# Side-chain substitutions in a minibinder for Halomonas LptA

An exposed β-strand poses a mixed chemical problem: its backbone needs hydrogen-bond partners, while its side chains present charged and nonpolar groups close together. An 82-residue minibinder meets such a site on the lipopolysaccharide export system protein LptA from Halomonas. Every structure and outcome described here is computed rather than measured.

Target sequence: MKAIIYTALFSTTLFALTMPLSALAQTSQQAPVEVEADRLDLDQRAGTAVYTGDVDIRQGEMQLRGERVEIERNEAGELSKATSTGERAYLRHQVEGQDGPTEGWARRIIYHVAERRVELIDQAELIQLEDTFTGGRLEYFIDREVIQARSDVDGSEPQRIRMTLQPEQ

Starting binder: NSEEESEEERRRRFQEMLIAIAELIESQQPDLEIEIDFDDDGKISIEFSGGKPTAENGALFLLLYFFFNAEEEEEEEEEEEQ

Backbone model:
Amino acid sequence: MKAIIYTALFSTTLFALTMPLSALAQTSQQAPVEVEADRLDLDQRAGTAVYTGDVDIRQGEMQLRGERVEIERNEAGELSKATSTGERAYLRHQVEGQDGPTEGWARRIIYHVAERRVELIDQAELIQLEDTFTGGRLEYFIDREVIQARSDVDGSEPQRIRMTLQPEQ
Amino acid sequence: NSEEESEEERRRRFQEMLIAIAELIESQQPDLEIEIDFDDDGKISIEFSGGKPTAENGALFLLLYFFFNAEEEEEEEEEEEQ
């Protein structure tokens, strides 16, 4: 028992220190996370990481861009939320085998990792194939590729929801 | 039985790891300069100049940060149980 535990701890630590980035990404996911930015600020007490300076984050067919991207972790230490802001921030998602990508713009884009749900807030626009959605707040569910538009009914000024759908020929 | 690593020792180890990684990246990308600033409040600033890190190297600091924070949470739970 102790020898097995010792070997597992030693191997895990050695892999983390000596493994190339691609192998680490493969252990947690199939595609590596790629980040371009000018600056990274870490706050150990808040448990946050903030990239700034024309940020571009990619993983597989998912891309998030903004002037600032804040990344948070949950109580288990796993990535839980990524918030991109800009004038406007940008989202792209392409599912393998789909005709085209889903693209989105908003002043704030929030990716909720566990729910695989994206919120686009303030001047939000989503384009899926030839369908266009605009509003103050849109939601995109990555696994179902479903777009939901919501009026803000909590006392904030509501924004008109507009849809432009292309009929099937 | 294992002894808990002090918060100061854990923080110093993480800082040394960040510096070592920055030096490794600079050896791979000689035109890139990486500046790291550590403050007393546990905030760390990492700036890239002369160029940008490769996309893989840009993500590396984030991955190490998450790994370190997972270890930190485990130690905090043990302290609360005292």

In the starting model, the binder's second strand pairs with the target backbone from Asp38 to Gln44. Its second helix lies across target side chains including Val33, Leu40, Tyr51 and Ile71, and reaches Arg73. Each variant is made from, and compared with, the best design so far, called the working design. All substitutions are in the binder.

## 1. E47Q + K52N

E47Q + K52N leaves a weaker predicted binder, and the starting design stays. Glu47, on the binder's second strand, forms a salt bridge with target Arg39; neutral glutamine keeps the contact but loses the charge pairing. In the following loop, Lys52 grazes target Asp38 and Asp54, whereas asparagine finds no lasting partner. The pose shifts, and either lost charge could be responsible.

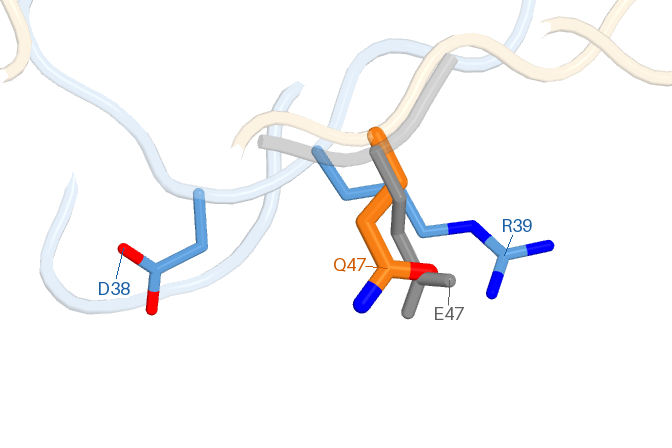
E47Q near target Asp38 and Arg39, with the old binder overlaid on the new pose, the old side chain gray, the new one orange and target residues blue. Each close-up shows one of several predicted models, with close polar atoms joined by dashes; the text goes by what most predictions agree on, which may be fewer bonds.

## 2. L60I + Y65R

With L60I + Y65R, the binder is predicted to engage the target far less readily, and the pair is dropped. Both positions lie in the second helix, where Leu60 only brushes target Leu21. Tyr65 nestles among target Leu42, Gln44 and Ala49 and hydrogen-bonds to the backbone of Asp43 and Thr48. Flexible, charged arginine may suit that niche poorly, but the variant has no reliable placement to examine.

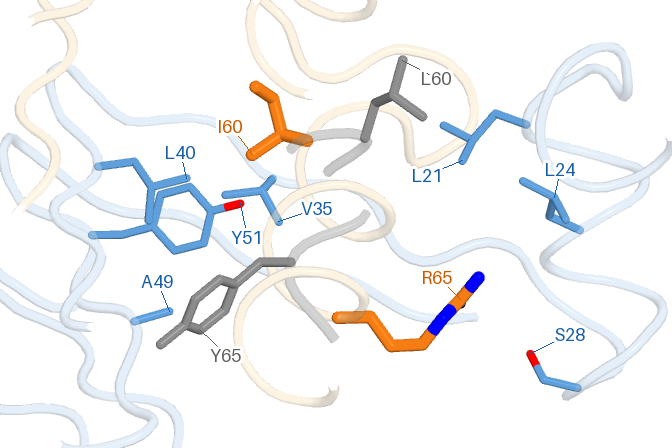
L60I + Y65R overlaid on the earlier pose, with target Leu21, Leu40, Ala49 and Tyr51.

## 3. F48W + G58W

F48W + G58W is a probable impairment to binding and is not kept. On the binder strand, tryptophan at 48 trades phenylalanine's backbone pairing with target Asp38 for a hydrogen bond to the Ala37 backbone. In the helix, Trp58 touches target Val35 and Tyr51 but loses glycine's backbone bond to Tyr51. The pose moves, suggesting that the two bulky rings do not fit together in the original arrangement.

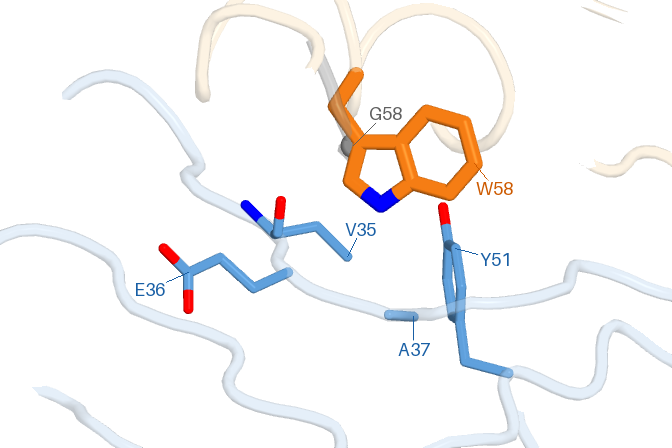
G58W with target Val35, Glu36, Ala37 and Tyr51.

## 4. K52R + Y65H

For K52R + Y65H, predicted binding improves greatly, and this becomes the working design. Where lysine made only glancing contact, binder Arg52 forms a salt bridge with target Asp38 and hydrogen-bonds to the backbone of Gly53 and Asp54. Its guanidinium group can serve several acceptors at once, which suits this acidic patch. Binder His65, smaller than tyrosine, makes fewer contacts but retains target Leu42, Gln44 and the Thr48 backbone bond. The contacts point toward arginine, although neither substitution is tested alone.

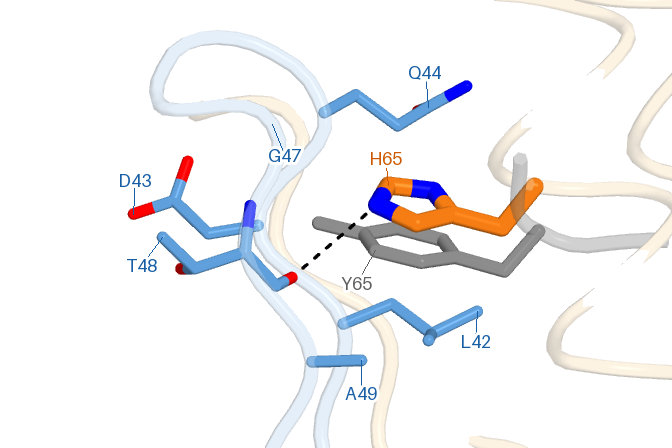
Y65H with target Leu42, Asp43, Gln44 and Thr48.

## 5. A55P + L63Y

A55P + L63Y yields a stronger predicted binder, and both substitutions are carried forward. Binder Pro55 keeps alanine's contacts with target Glu34 and Glu36 and its backbone bond to Val35; proline may also steady the start of the second helix. Further along, Leu63 had no regular partner. Tyrosine there reaches target Leu21 and Val33 and hydrogen-bonds to the Val33 backbone, combining a nonpolar ring with a polar tip.

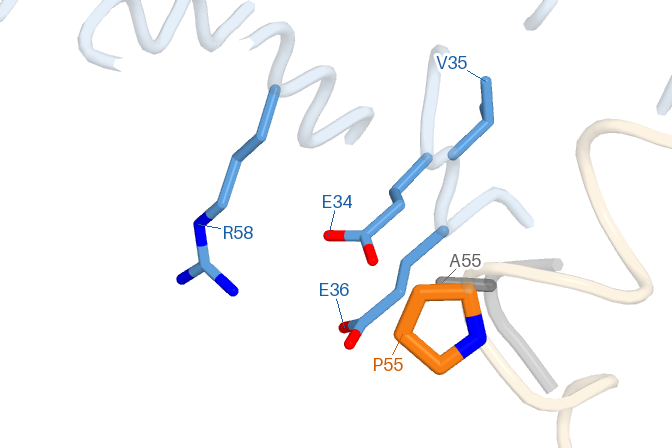
A55P with target Glu34, Val35, Glu36 and Arg58.

## 6. F68Y + N69L

Carrying F68Y + N69L, the binder is expected to bind more readily, and this variant becomes the working design. Late in the second helix, Tyr68 meets target Gln44, which phenylalanine did not steadily reach. Asn69 touched only target Arg73; leucine adds Gln44 and Gly47, and its backbone hydrogen-bonds to Arg73. Covering the nonpolar portions of these polar residues plausibly outweighs the lost contact between binder Phe66 and target Gly77.

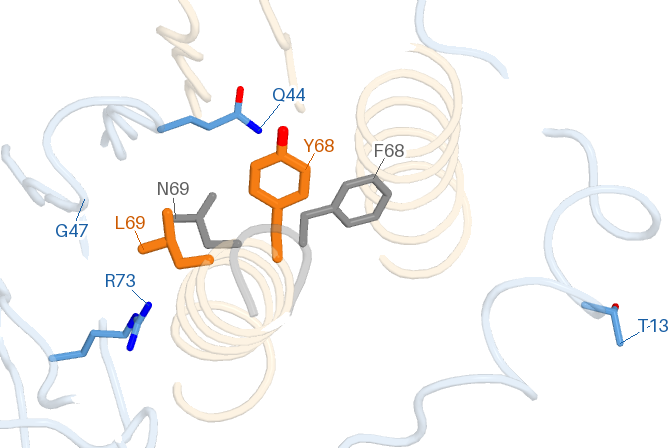
F68Y + N69L with target Gln44, Gly47 and Arg73.

## 7. I46Y + R52K

I46Y + R52K probably impairs binding, so the working design stands. Tyr46 preserves the binder strand's pairing with target Leu40 and also touches Leu42. Binder Lys52 keeps the salt bridge to target Asp38 but loses arginine's Glu36 contact and Gly53 backbone bond. This suggests that arginine offers more than charge, although the bulkier residue at 46 may also cost something.

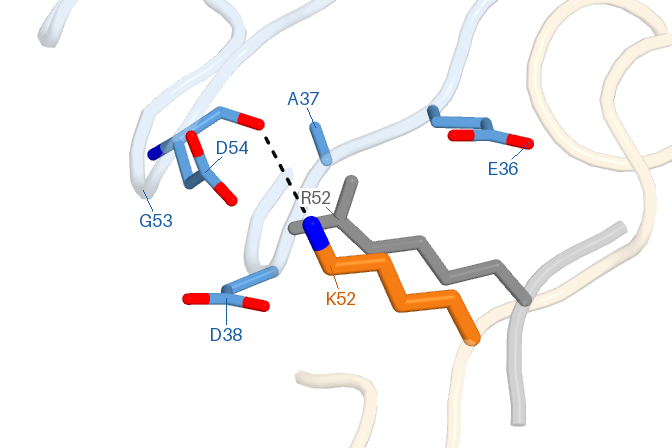
R52K with target Glu36, Asp38, Gly53 and Asp54.

## 8. E26R + L60V

In the case of E26R + L60V, predicted binding suffers severely, and the pair is discarded. Position 26, in the binder's first helix, has no persistent target contact with either charge. Shortening binder Leu60 to valine removes its contact with target Leu21, and the pose shifts. Valine is also a poorer helix former, so the loss may reflect the binder's own structure as well as the interface.

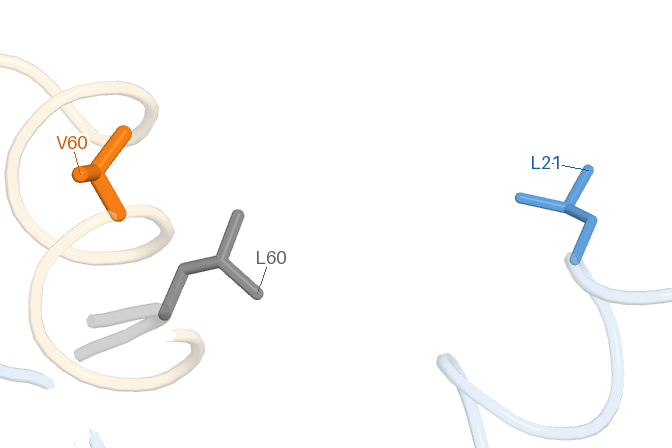
L60V with target Leu21.

## 9. G58M + L62M

G58M + L62M leaves predicted binding about equally good and is not adopted. Binder Met58 keeps the backbone bond to target Tyr51 while reaching Val35 and Ala37. Binder Met62 extends leucine's contacts with target Tyr51 and Ile71 to Val33, Ala49 and Leu79. Flexible nonpolar chains appear to fit here, but contacts fade elsewhere, including that of binder Pro55 with target Glu36.

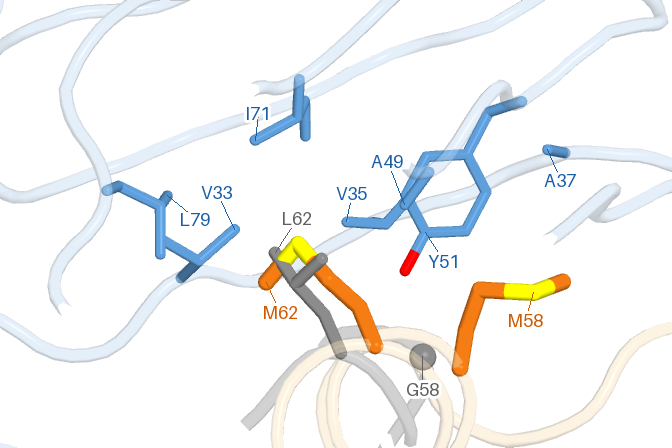
G58M + L62M with target Val33, Val35, Tyr51 and Ile71.

## 10. I34Y + F66M

With I34Y + F66M, the modelled binder engages far less readily, and the working design is retained. Neither residue at 34, in the binder's first strand, holds a target contact. Binder Phe66 rests against target Arg73, an aromatic face beside a cation, whereas methionine scarcely reaches it. The pose shifts and the binder strand loses side-chain contacts with target Leu40 and Asp38. The missing ring or a disturbed fold could be the cause.

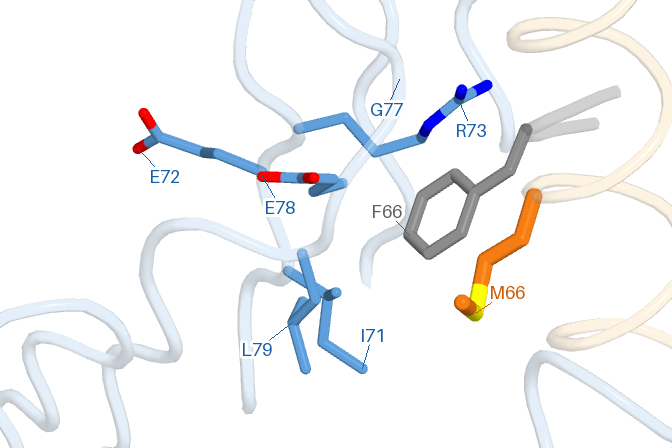
F66M with target Ile71, Arg73 and Leu79.

## 11. F48L + A59N

F48L + A59N is a probable severe impairment and is set aside. In the working design, binder Phe48 pairs with and lies against target Asp38, while Ala59 in the helix sits close to target Val33 and Glu34. Leucine removes a ring, and asparagine puts a larger, polar group beside a nonpolar one. Either could be costly, but the variant's position on the target is too uncertain to say.

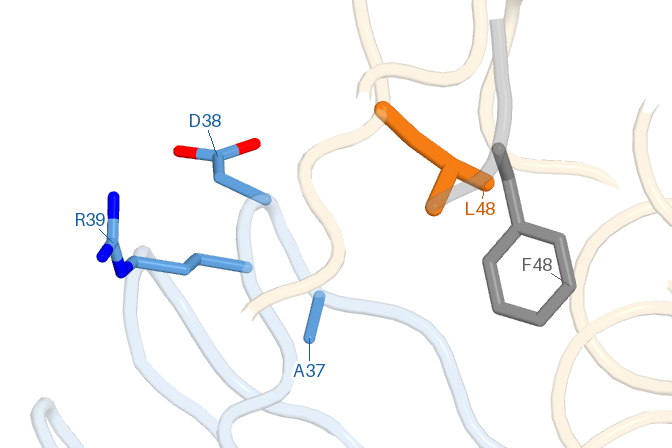
F48L with target Ala37, Asp38 and Arg39.

## 12. E23P + I34F

For E23P + I34F, computed binding suffers heavily, and neither substitution is kept. Binder Glu23 only skims target Tyr6, and neither new residue contacts the target consistently, so the contacts do not explain the result. Proline inside the first helix removes a backbone hydrogen-bond donor, and a ring at 34 may crowd the binder's fold.

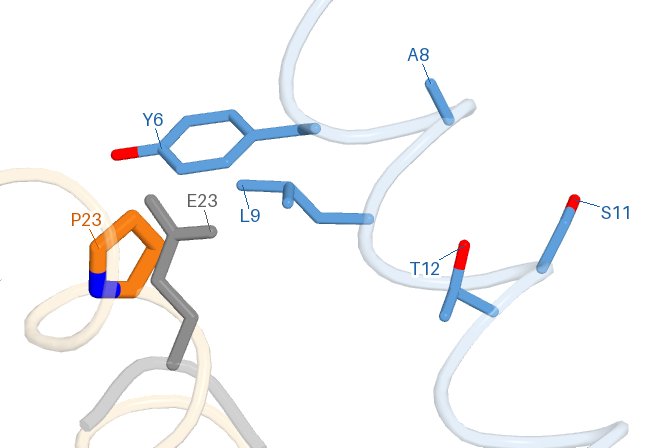
E23P with target Tyr6, Leu9 and Thr12.

## 13. E23Q + F67Y

E23Q + F67Y gives a binder predicted to be about as good, and the working design is unchanged. Faint contacts disappear between binder position 23 and target Tyr6, and between binder position 67, in the second helix, and target Leu24. Both substitutions are conservative, and neither contact appears to matter much.

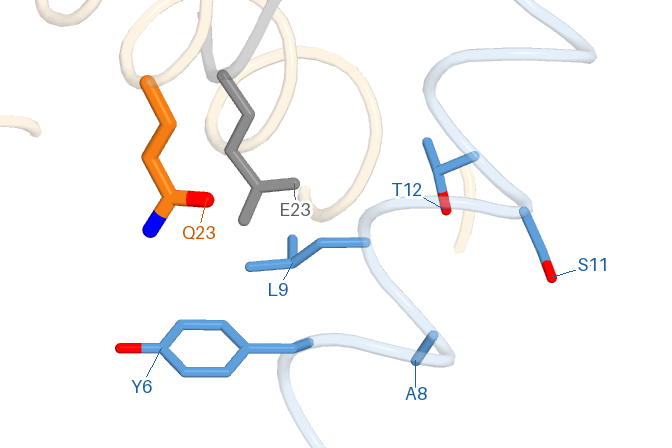
E23Q with target Tyr6, Leu9 and Thr12.

## 14. G42N + G58S

Bearing G42N + G58S, the binder is expected to bind much as before, and the pair is not retained. Asn42, on the binder strand, keeps the backbone pairing with target Gln44 and adds contact with Arg45. Binder Ser58 keeps the bond to target Tyr51 and adds one to the Val35 backbone. Both glycine positions seem to accept a small polar group, with no net benefit.

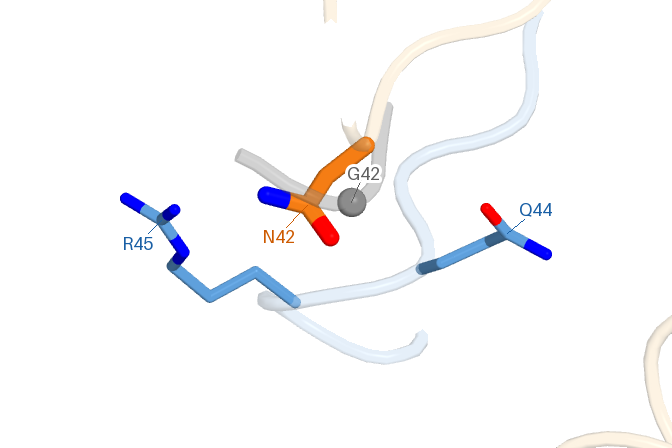
G42N with target Gln44 and Arg45.

## 15. I46K + P55N

I46K + P55N probably impairs binding greatly and is dropped. Binder Ile46 normally lies against target Leu40 in the middle of the paired strand, a nonpolar setting that seems ill suited to lysine. Asparagine at 55 removes the binder proline that meets target Glu34 and Glu36. No dependable pose emerges, so their separate effects remain unknown.

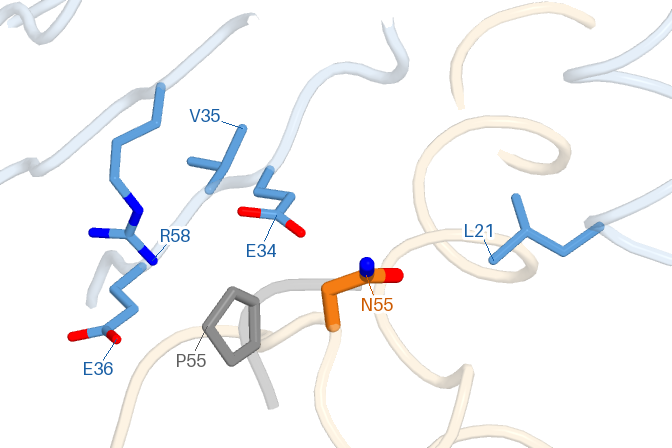
P55N overlaid on the earlier pose, with target Glu34, Val35 and Glu36.

## 16. I34F + R52V

As for I34F + R52V, predicted binding suffers, and the working design stays. Binder Phe34 again has no regular target partner. Short, uncharged Val52 merely grazes target Ala37 and Asp38, giving up arginine's salt bridge and its backbone bonds to Gly53 and Asp54. That loss is a plausible cause, though Phe34 may contribute.

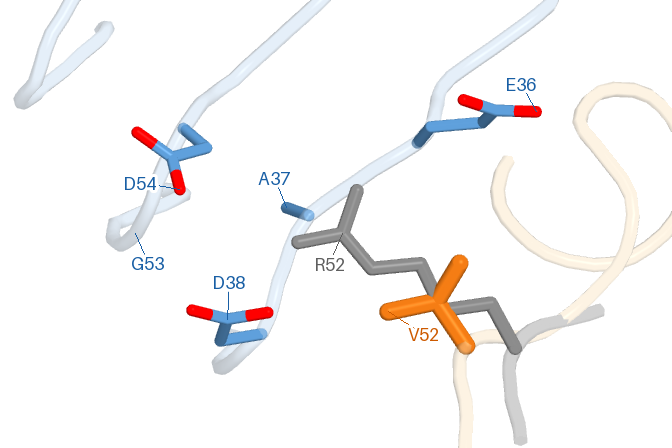
R52V with target Ala37, Asp38, Gly53 and Asp54.

## 17. F61W + Y63T

F61W + Y63T leaves a much weaker predicted binder and is not kept. In the second helix, Trp61 touches target Leu40 as phenylalanine did. Thr63 loses tyrosine's contacts with target Leu21 and Val33, including the backbone bond. The pose shifts and binder Leu62 parts from target Tyr51, suggesting that a lost anchor, a larger ring or both displace the helix.

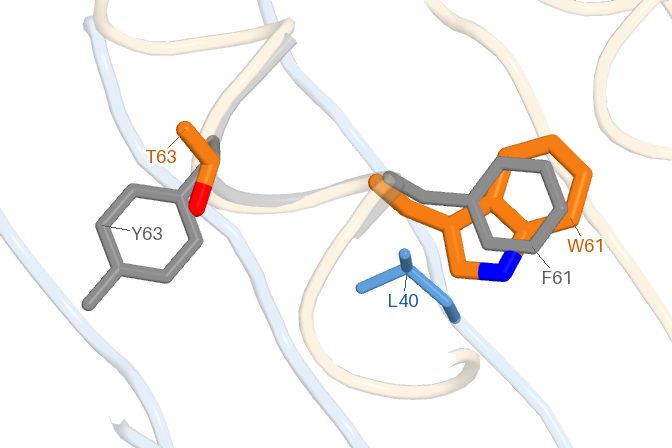
F61W + Y63T with target Leu40, the old binder overlaid on the new pose.

## The final design and what the predictions favor

The best design is variant 6, which carries K52R + A55P + L63Y + Y65H + F68Y + N69L. It is predicted to bind far better than the starting design, and its interface is modelled with confidence.

Final binder: NSEEESEEERRRRFQEMLIAIAELIESQQPDLEIEIDFDDDGKISIEFSGGRPTPENGALFLYLHFFYLAEEEEEEEEEEEQ

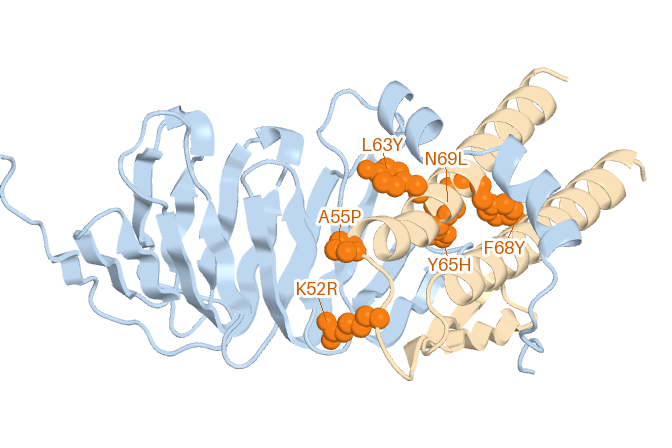
The final complex, with the target pale blue, the binder pale orange and side chains that differ from the start as orange spheres.

Because substitutions come in pairs, preferences at single positions are inferences. The predictions favor a binder strand whose residues 42, 44, 46 and 48 pair with the backbone of target Gln44, Leu42, Leu40 and Asp38, with isoleucines against the two leucines and phenylalanine at 48. They also favor complementary charges: binder Glu47 opposite target Arg39, and arginine at 52, where it can bind both target Asp38 and the nearby loop backbone.

In the binder's second helix, the favored set has proline at 55, a small residue at 59, and nonpolar Leu60, Phe61 and Leu62 against target Leu21, Leu40 and Tyr51. Tyr63 supplies a ring and a hydrogen bond to target Val33. Binder His65, Tyr68 and Leu69 gather around target Gln44, while binder Phe66 and Glu73 meet target Arg73.

Binder positions 42, 58 and 62 tolerate some change, but extra contacts there bring no predicted gain. The predictions argue against lysine at 46, arginine at 65, tryptophans at 48 and 58 together, and shortening the side chains at 52, 60 or 63. They also discourage proline within the first helix and aromatic rings at binder position 34, even though those residues make no steady contact with the target.